The target was a helix-turn-helix transcriptional regulator from Clostridium.

Target sequence: MESKWINAGNRLREIRNETNLSVFKVAKKVHISGNYLSMLERGINCPSDAVLFNLAEFYNVDPSELFKLYNKVTPPTNEQLKNMPSLKGLITQLSIDPKLTPEEKDKFATQLYEIANNLFNKE

Starting minibinder sequence: SGQYRAEKAEADALAAEFRALWDGLYGVIASGDVDKSRAMVRDLNRLIGKVQKFRRQGLAPGLRQYLRRAHSGAKVLRSILRYRLARD

Here is the predicted structure of the unmutated complex.
């Protein structure tokens, strides 16, 4: 049975091979274990948003390229939020909401960004 | 052409309803008012039902896609409010 994230993992391995760096050297630079990065490259795990951002920064690739491999929408930057004041207010309120878990806050923030992007980026 | 204009006008009205609810969400969440949250859930339920019924009428493909965004968005807003209400 193939790993759920095999295509994403293969793409991560291809990017690392272009650097000629070992799994252990890259993992050290992005503050994860070599075993964990090996598991990501084998498609066994879906990485956290933080790991994806750190990998994108280290590899000098667009974060959206990596997030798309895992069927994730890249969270908005502070610069993007400046152009969506209603979204910024909502995300700020959600960030301090004691009724929501951190995971729910992140999920809803991403979903709200998709809505705002569709409302304000005309076809 | 007349049929398309009528369908477009109704689709625009539904999208405007969604936009009004989107614009009001911040105030409802910031108030912490459970009754306002419940009222918005009811408004979202009505909107979702209207959009679903309207989409079943065999609309032009462009109008169907236009409303899909509002329909999906309304469900997200409702979900946010429902998760919060479950902990009140």
């Amino acid at each position: 049975m193939e790993s759920k994230w095999i295509n994403a993992g293969n793409r991560l391995r291809e990017i690392r091979n272009e650097t000629n760096l070992s799994v252990f050297k890259v993992a050290k630079k992005v503050h994860i274990s070599g075993n964990y990065l090996s598991m990501l490259e084998r498609g066994i795990n879906c990485p956290s948003d933080a790991v994806l951002f750190n990998l994108a920064e280290f590899y000098n690739v667009d974060p959206s390229e990596l997030f798309k491999l895992y069927n994730k929408v890249t969270p908005p930057t502070n610069e993007q939020l400046k152009n969506m004041p209603s979204l910024k207010g909502l995300i700020t309120q959600l960030s301090i909401d004691p009724k929501l878990t951190p995971e729910e806050k992140d999920k809803f923030a991403t979903q709200l960004y998709e809505i705002a992007n569709n409302l304000f980026n005309k076809e | 052409s007349g049929q398309y204009r009528a369908e477009k006008a109704e689709a625009d009205a539904l999208a405007a309803e969604f936009r009004a609810l989107w614009d009001g969400l911040y105030g409802v969440i910031a108030s912490g008012d459970v009754d306002k949250s419940r009222a918005m859930v009811r408004d979202l339920n009505r909107l979702i039902g209207k959009v679903q019924k309207f989409r079943r009428q065999g609309l032009a493909p462009g109008l169907r896609q236009y409303l899909r965004r509002a329909h999906s968005g309304a469900k997200v807003l409702r979900s946010i409010l429902r998760y919060r209400l479950a902990r009140d």

All structures and binding changes were computational predictions, and none was confirmed by measurement.

Round 1 tested F18M, and predicted affinity was flagged as down. Phe18, on binder helix 1, had rested against the target's Ile115 and Leu119. The variant could not be placed reliably on the target, but flexible methionine may have covered these hydrophobic side chains less well than a rigid ring.

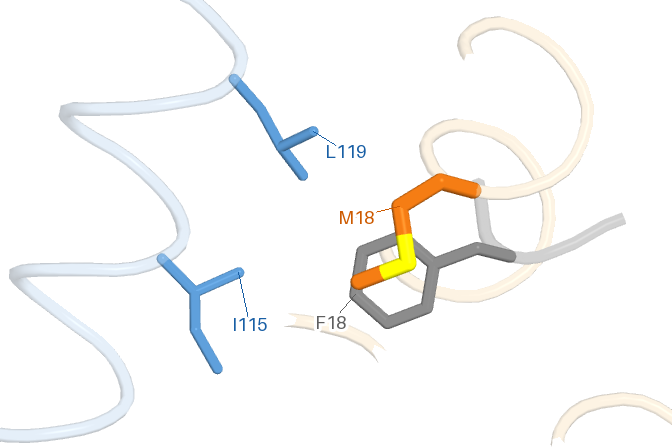
F18M beside target Ile115 and Leu119, with the old side chain in gray, the new one in orange and target residues in blue. The close-ups each come from a single predicted structure, whose polar contacts are dashed; a bond that most other predictions lack is treated as absent in the text.

In round 2, I80F moved modelled binding downward relative to the parent sequence. Ile80, on binder helix 3, had sat against target Phe108 and Leu112. No dependable bound structure emerged with phenylalanine, so crowding by the larger ring was only a possible explanation.

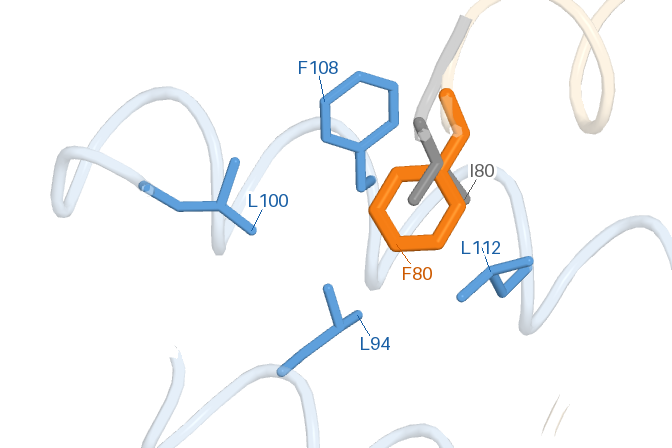
I80F with target Leu94, Leu100, Phe108 and Leu112.

What L25Q did in round 3 was sharply reduce predicted binding. Leu25, on binder helix 1, had made a hydrophobic contact with target Leu90. The glutamine variant's placement was uncertain, but burying a polar amide against leucine, with no hydrogen-bond partner, would plausibly have been costly.

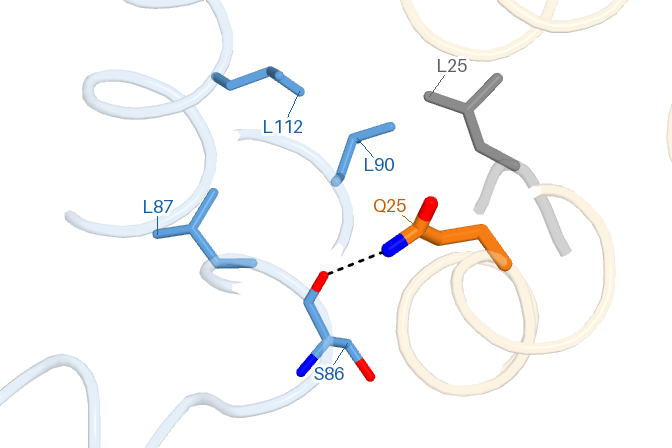
L25Q with target Ser86, Leu87, Leu90 and Leu112.

In the R87Y variant of round 4, predicted recognition of the target was poorer. Arg87, at the end of binder helix 3, had touched target Lys99, hydrogen-bonded to its backbone and formed a salt bridge with target Glu104. The new contacts could not be established, though neutral tyrosine could not have kept the salt bridge, which probably contributed.

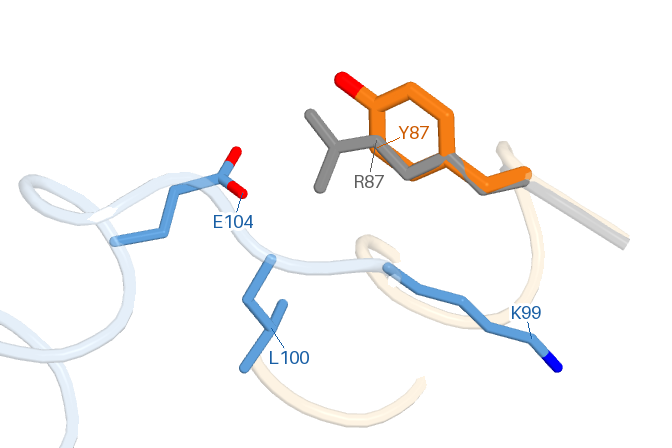
R87Y with target Lys99, Leu100 and Glu104.

Round 5 tried R84Y, by the model's reckoning a weaker binder than the parent sequence. Arg84, on binder helix 3, had contacted Asp97 and Leu100 in a target loop, pairing its charge with the aspartate while lying near the like charge of target Lys99. The variant gave no trustworthy complex, but losing the salt bridge may have outweighed any relief from repulsion.

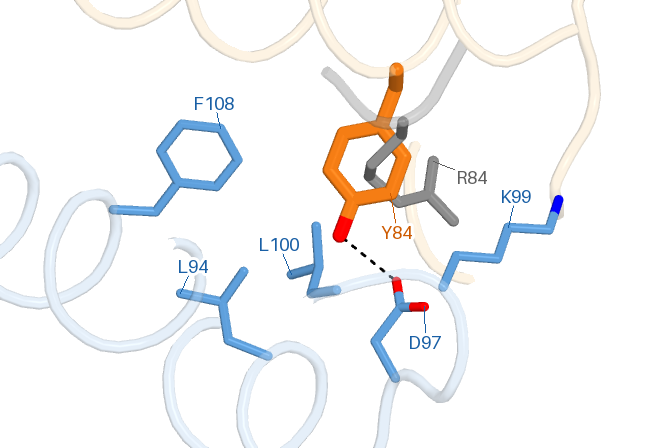
R84Y with target Leu94, Asp97, Lys99, Leu100 and Phe108.

Round 6 introduced I80Y, and the affinity prediction came back lower. The contacts of binder Ile80 with target Phe108 and Leu112 again gave way to an uncertain arrangement. Taken with the phenylalanine result, this suggested that the site suited a compact aliphatic side chain better than an aromatic ring.

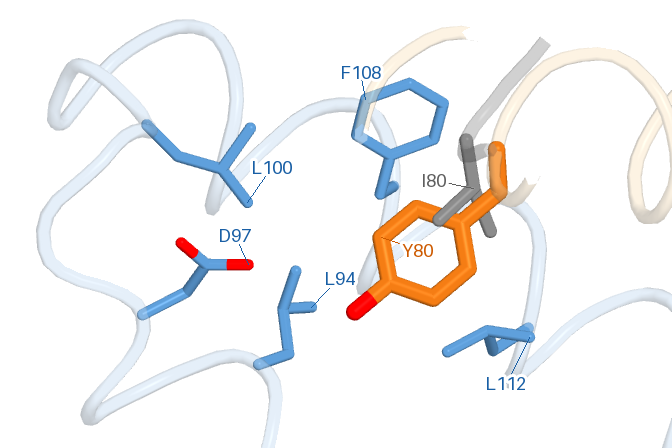
I80Y with target Leu94, Asp97, Leu100, Phe108 and Leu112.

After L77F in round 7, binding moved downward, per the model. Leu77, on binder helix 3, had only grazed target Leu112 and Ile115, and the phenylalanine variant had no clear binding orientation. Such light contacts did not explain the loss.

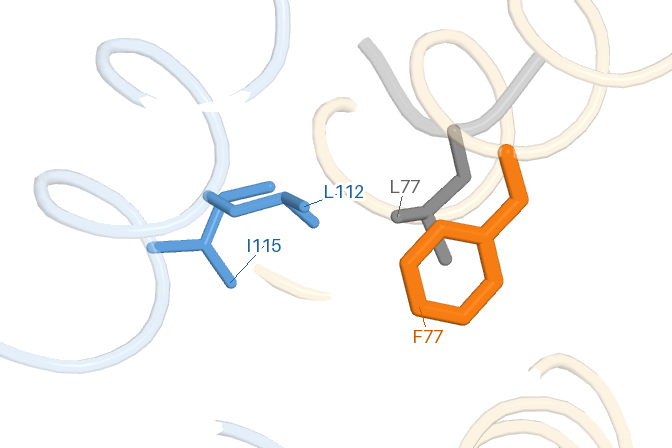
L77F with target Leu112 and Ile115.

The effect of W22L in round 8 was to reduce predicted binding. Trp22, on binder helix 1, had hydrogen-bonded to target Ser86 and spread across target Leu87, Leu90, Leu112, Ile115 and Ala116. Where leucine would sit remained unresolved, but it lacked the indole NH and was probably too small to span that surface.

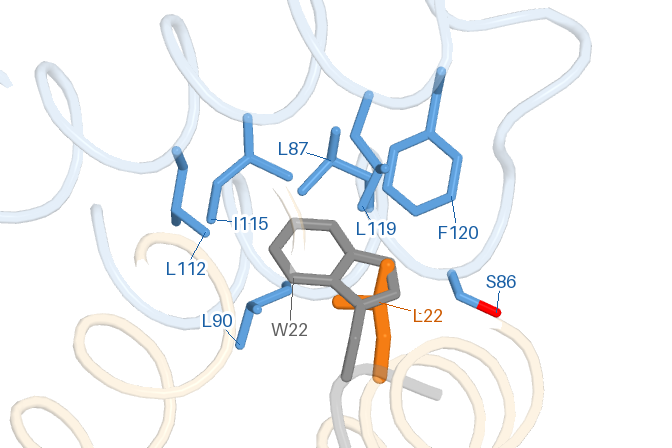
W22L with target Ser86, Leu87, Leu90, Leu112, Ile115, Leu119 and Phe120.

In round 9's R69H variant, modelled recognition of the target was about the same. Arg69, on binder helix 3, had leaned on target Asn118. Histidine kept that contact and added a hydrogen bond to it, while binder Arg84 picked up a contact with target Lys99. These additions brought no clear benefit, and the starting design remained the parent sequence.

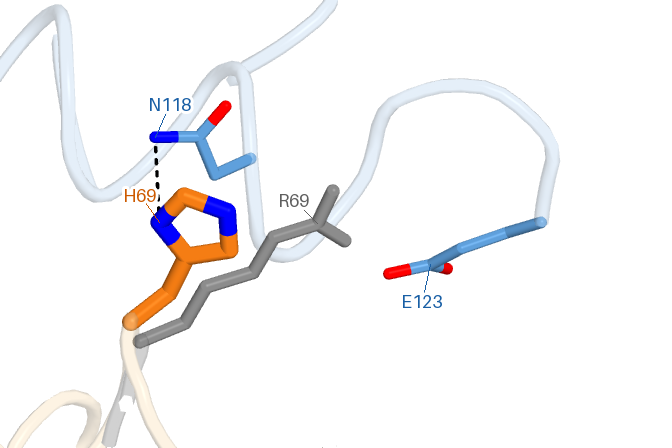
R69H with target Asn118 and Glu123.

Round 10 tested Y83I, which the model rated a stronger binder than the parent sequence. Tyr83, on binder helix 3, had touched target Glu104 and Phe108, whereas isoleucine touched only Phe108. Binder Arg84 also lost contact with target Leu100, and binder Asp88 stopped packing against target Lys99. These losses did not explain the gain, although a smaller, wholly nonpolar side chain may have fitted the target's ring better. Y83I was carried forward.

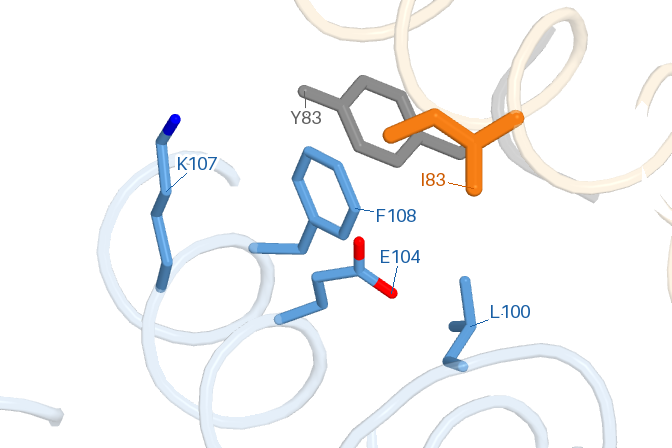
Y83I with target Leu100, Glu104, Lys107 and Phe108.

For R19V in round 11, predicted affinity was flagged as down against the new parent sequence. Arg19, on binder helix 1, had lain against target Phe120, but valine made no lasting contact with the target, probably because it was too short. Binder Ile29 also lost its contact with target Leu94. Arginine was retained.

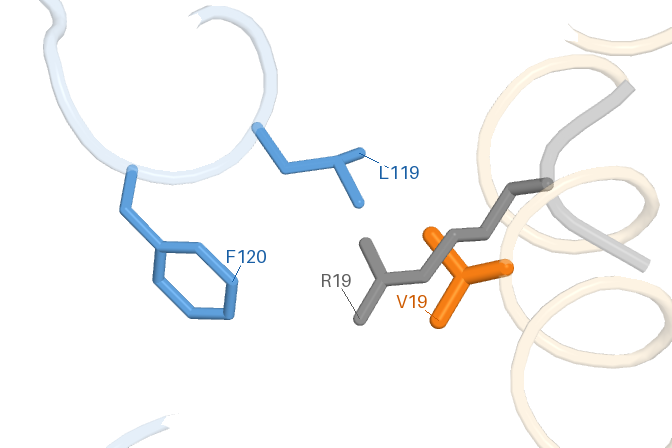
R19V with target Leu119 and Phe120.

With I83Q in round 12, computed binding moved downward. Glutamine kept the contact with target Phe108 and also touched and hydrogen-bonded to target Glu104, while binder Arg84 regained target Leu100. This resembled the arrangement with tyrosine, suggesting that a polar group beside the glutamate did not repay the cost of displacing water. The binder kept Ile83.

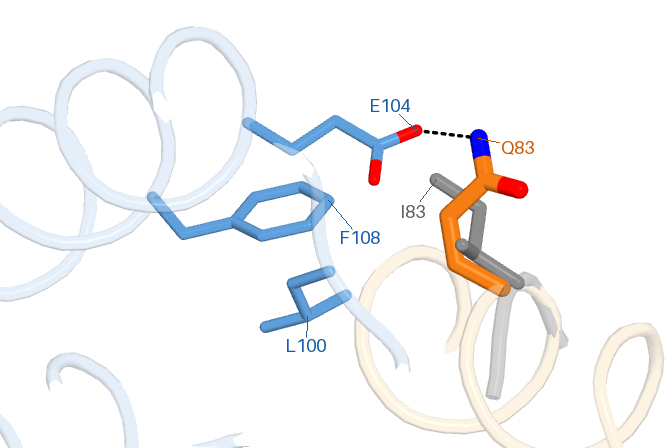
I83Q with target Leu100, Glu104 and Phe108.

What A70I did in round 13 was boost predicted binding. Ala70, on binder helix 3, had made no consistent contact with the target, whereas isoleucine reached target Leu119. Binder Arg69 now met that leucine too, and binder Asp88 again packed against target Lys99. Better burial of the leucine was the likely benefit, and A70I joined Y83I in the parent sequence.

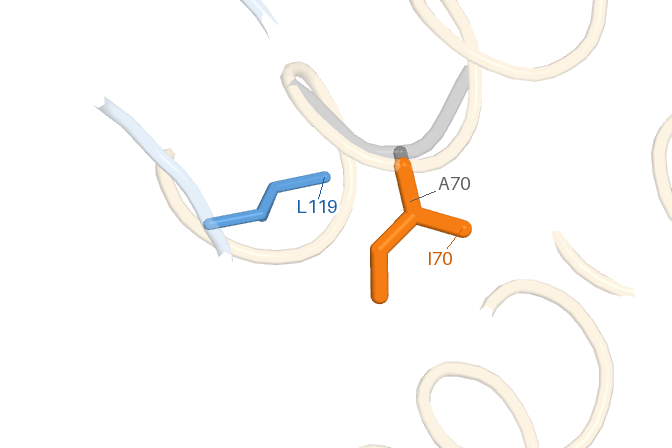
A70I with target Leu119.

Round 14 repeated W22L on the updated parent sequence, and predicted recognition was poorer. Here binder Trp22 had covered target Leu87, Leu112, Ile115, Ala116 and Phe120, while leucine merely brushed target Leu87, Leu90, Leu112 and Phe120. Packing was also lost between binder Ala30 and target Gln93, and between binder Asp88 and target Lys99. Since this parent sequence showed no hydrogen bond to target Ser86, the tryptophan's advantage probably lay in its broad ring, and it was kept.

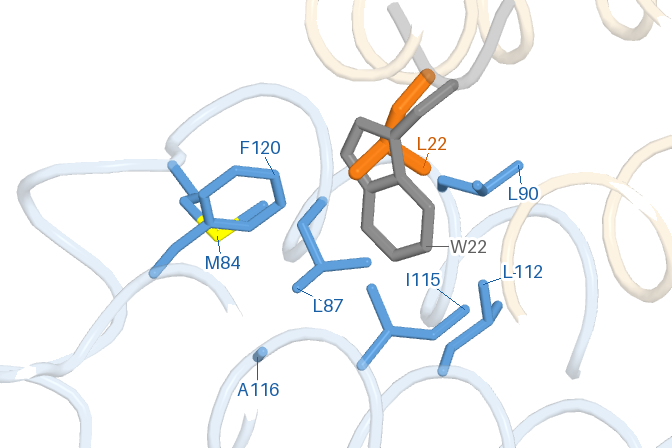
W22L with target Met84, Leu87, Leu90, Leu112, Ile115, Ala116 and Phe120.

Round 15 tried R69Q, by the model's reckoning about as good a binder as the parent sequence. Binder Arg69 had contacted target Asn118 and Leu119, and glutamine kept only the leucine. Alongside the histidine result, this implied that neither the positive charge nor the asparagine contact mattered much. The replacement was not adopted.

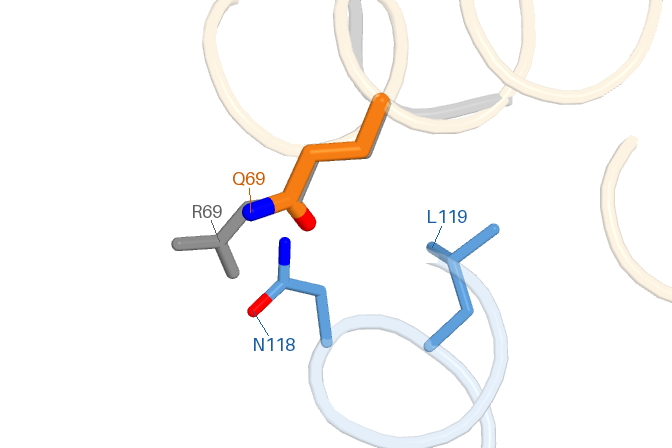
R69Q with target Asn118 and Leu119.

Round 16 tested Y26Q, and predicted affinity was flagged as up. Tyr26, on binder helix 1, had rested on target Gly89, Leu90 and Gln93. Glutamine preserved those contacts and added a hydrogen bond to the glycine's backbone, which may have helped, since glycine leaves its backbone accessible to a slender amide. Binder Trp22 also recovered its hydrogen bond to target Ser86, and binder Ile29 took over from Ala30 in contacting target Gln93. The replacement was kept.

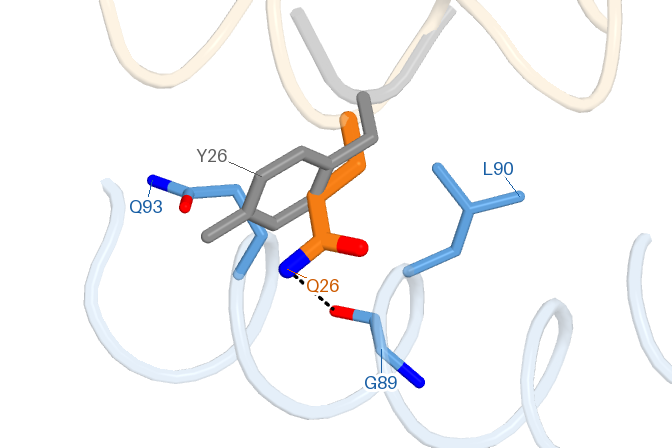
Y26Q with target Gly89, Leu90 and Gln93.

The best design overall was Y26Q+A70I+Y83I. It was predicted to bind far better than the starting design, and its interface was modelled with confidence.

Final sequence: SGQYRAEKAEADALAAEFRALWDGLQGVIASGDVDKSRAMVRDLNRLIGKVQKFRRQGLAPGLRQYLRRIHSGAKVLRSILRIRLARD

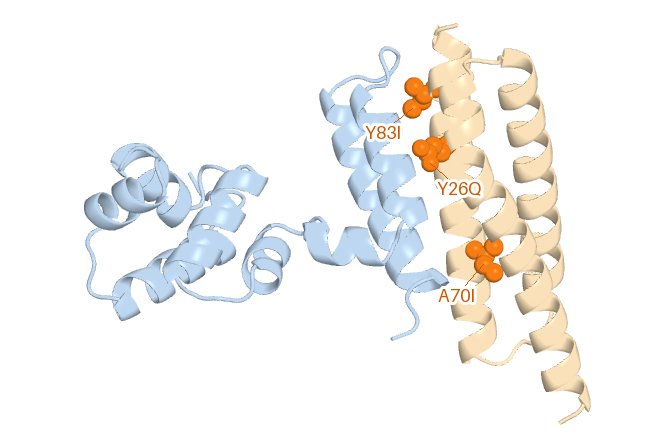
The whole final complex, with the target in pale blue, the binder in pale orange and the side chains changed by Y26Q+A70I+Y83I as orange spheres.

The predictions favored a binder that covered the target's hydrophobic helices with well-fitted nonpolar side chains. On binder helix 1, that meant aromatic rings at Phe18 and Trp22, and Leu25 against target Leu90. On binder helix 3, it meant isoleucines at position 70, against target Leu119, and at positions 80 and 83, against target Phe108. Around this core, the predictions favored binder Gln26 for the backbone of target Gly89, the long Arg19 for reaching target Phe120, and the positive Arg84 and Arg87 for pairing with target Asp97 and Glu104. Binder position 69 tolerated arginine, histidine or glutamine.

The binder replacements to avoid, by the same predictions, were methionine at 18, smaller side chains at 19 and 22, aromatic rings at 77, 80 and 83, tyrosine in place of either salt-bridging arginine, and glutamine at 83 or, above all, at 25.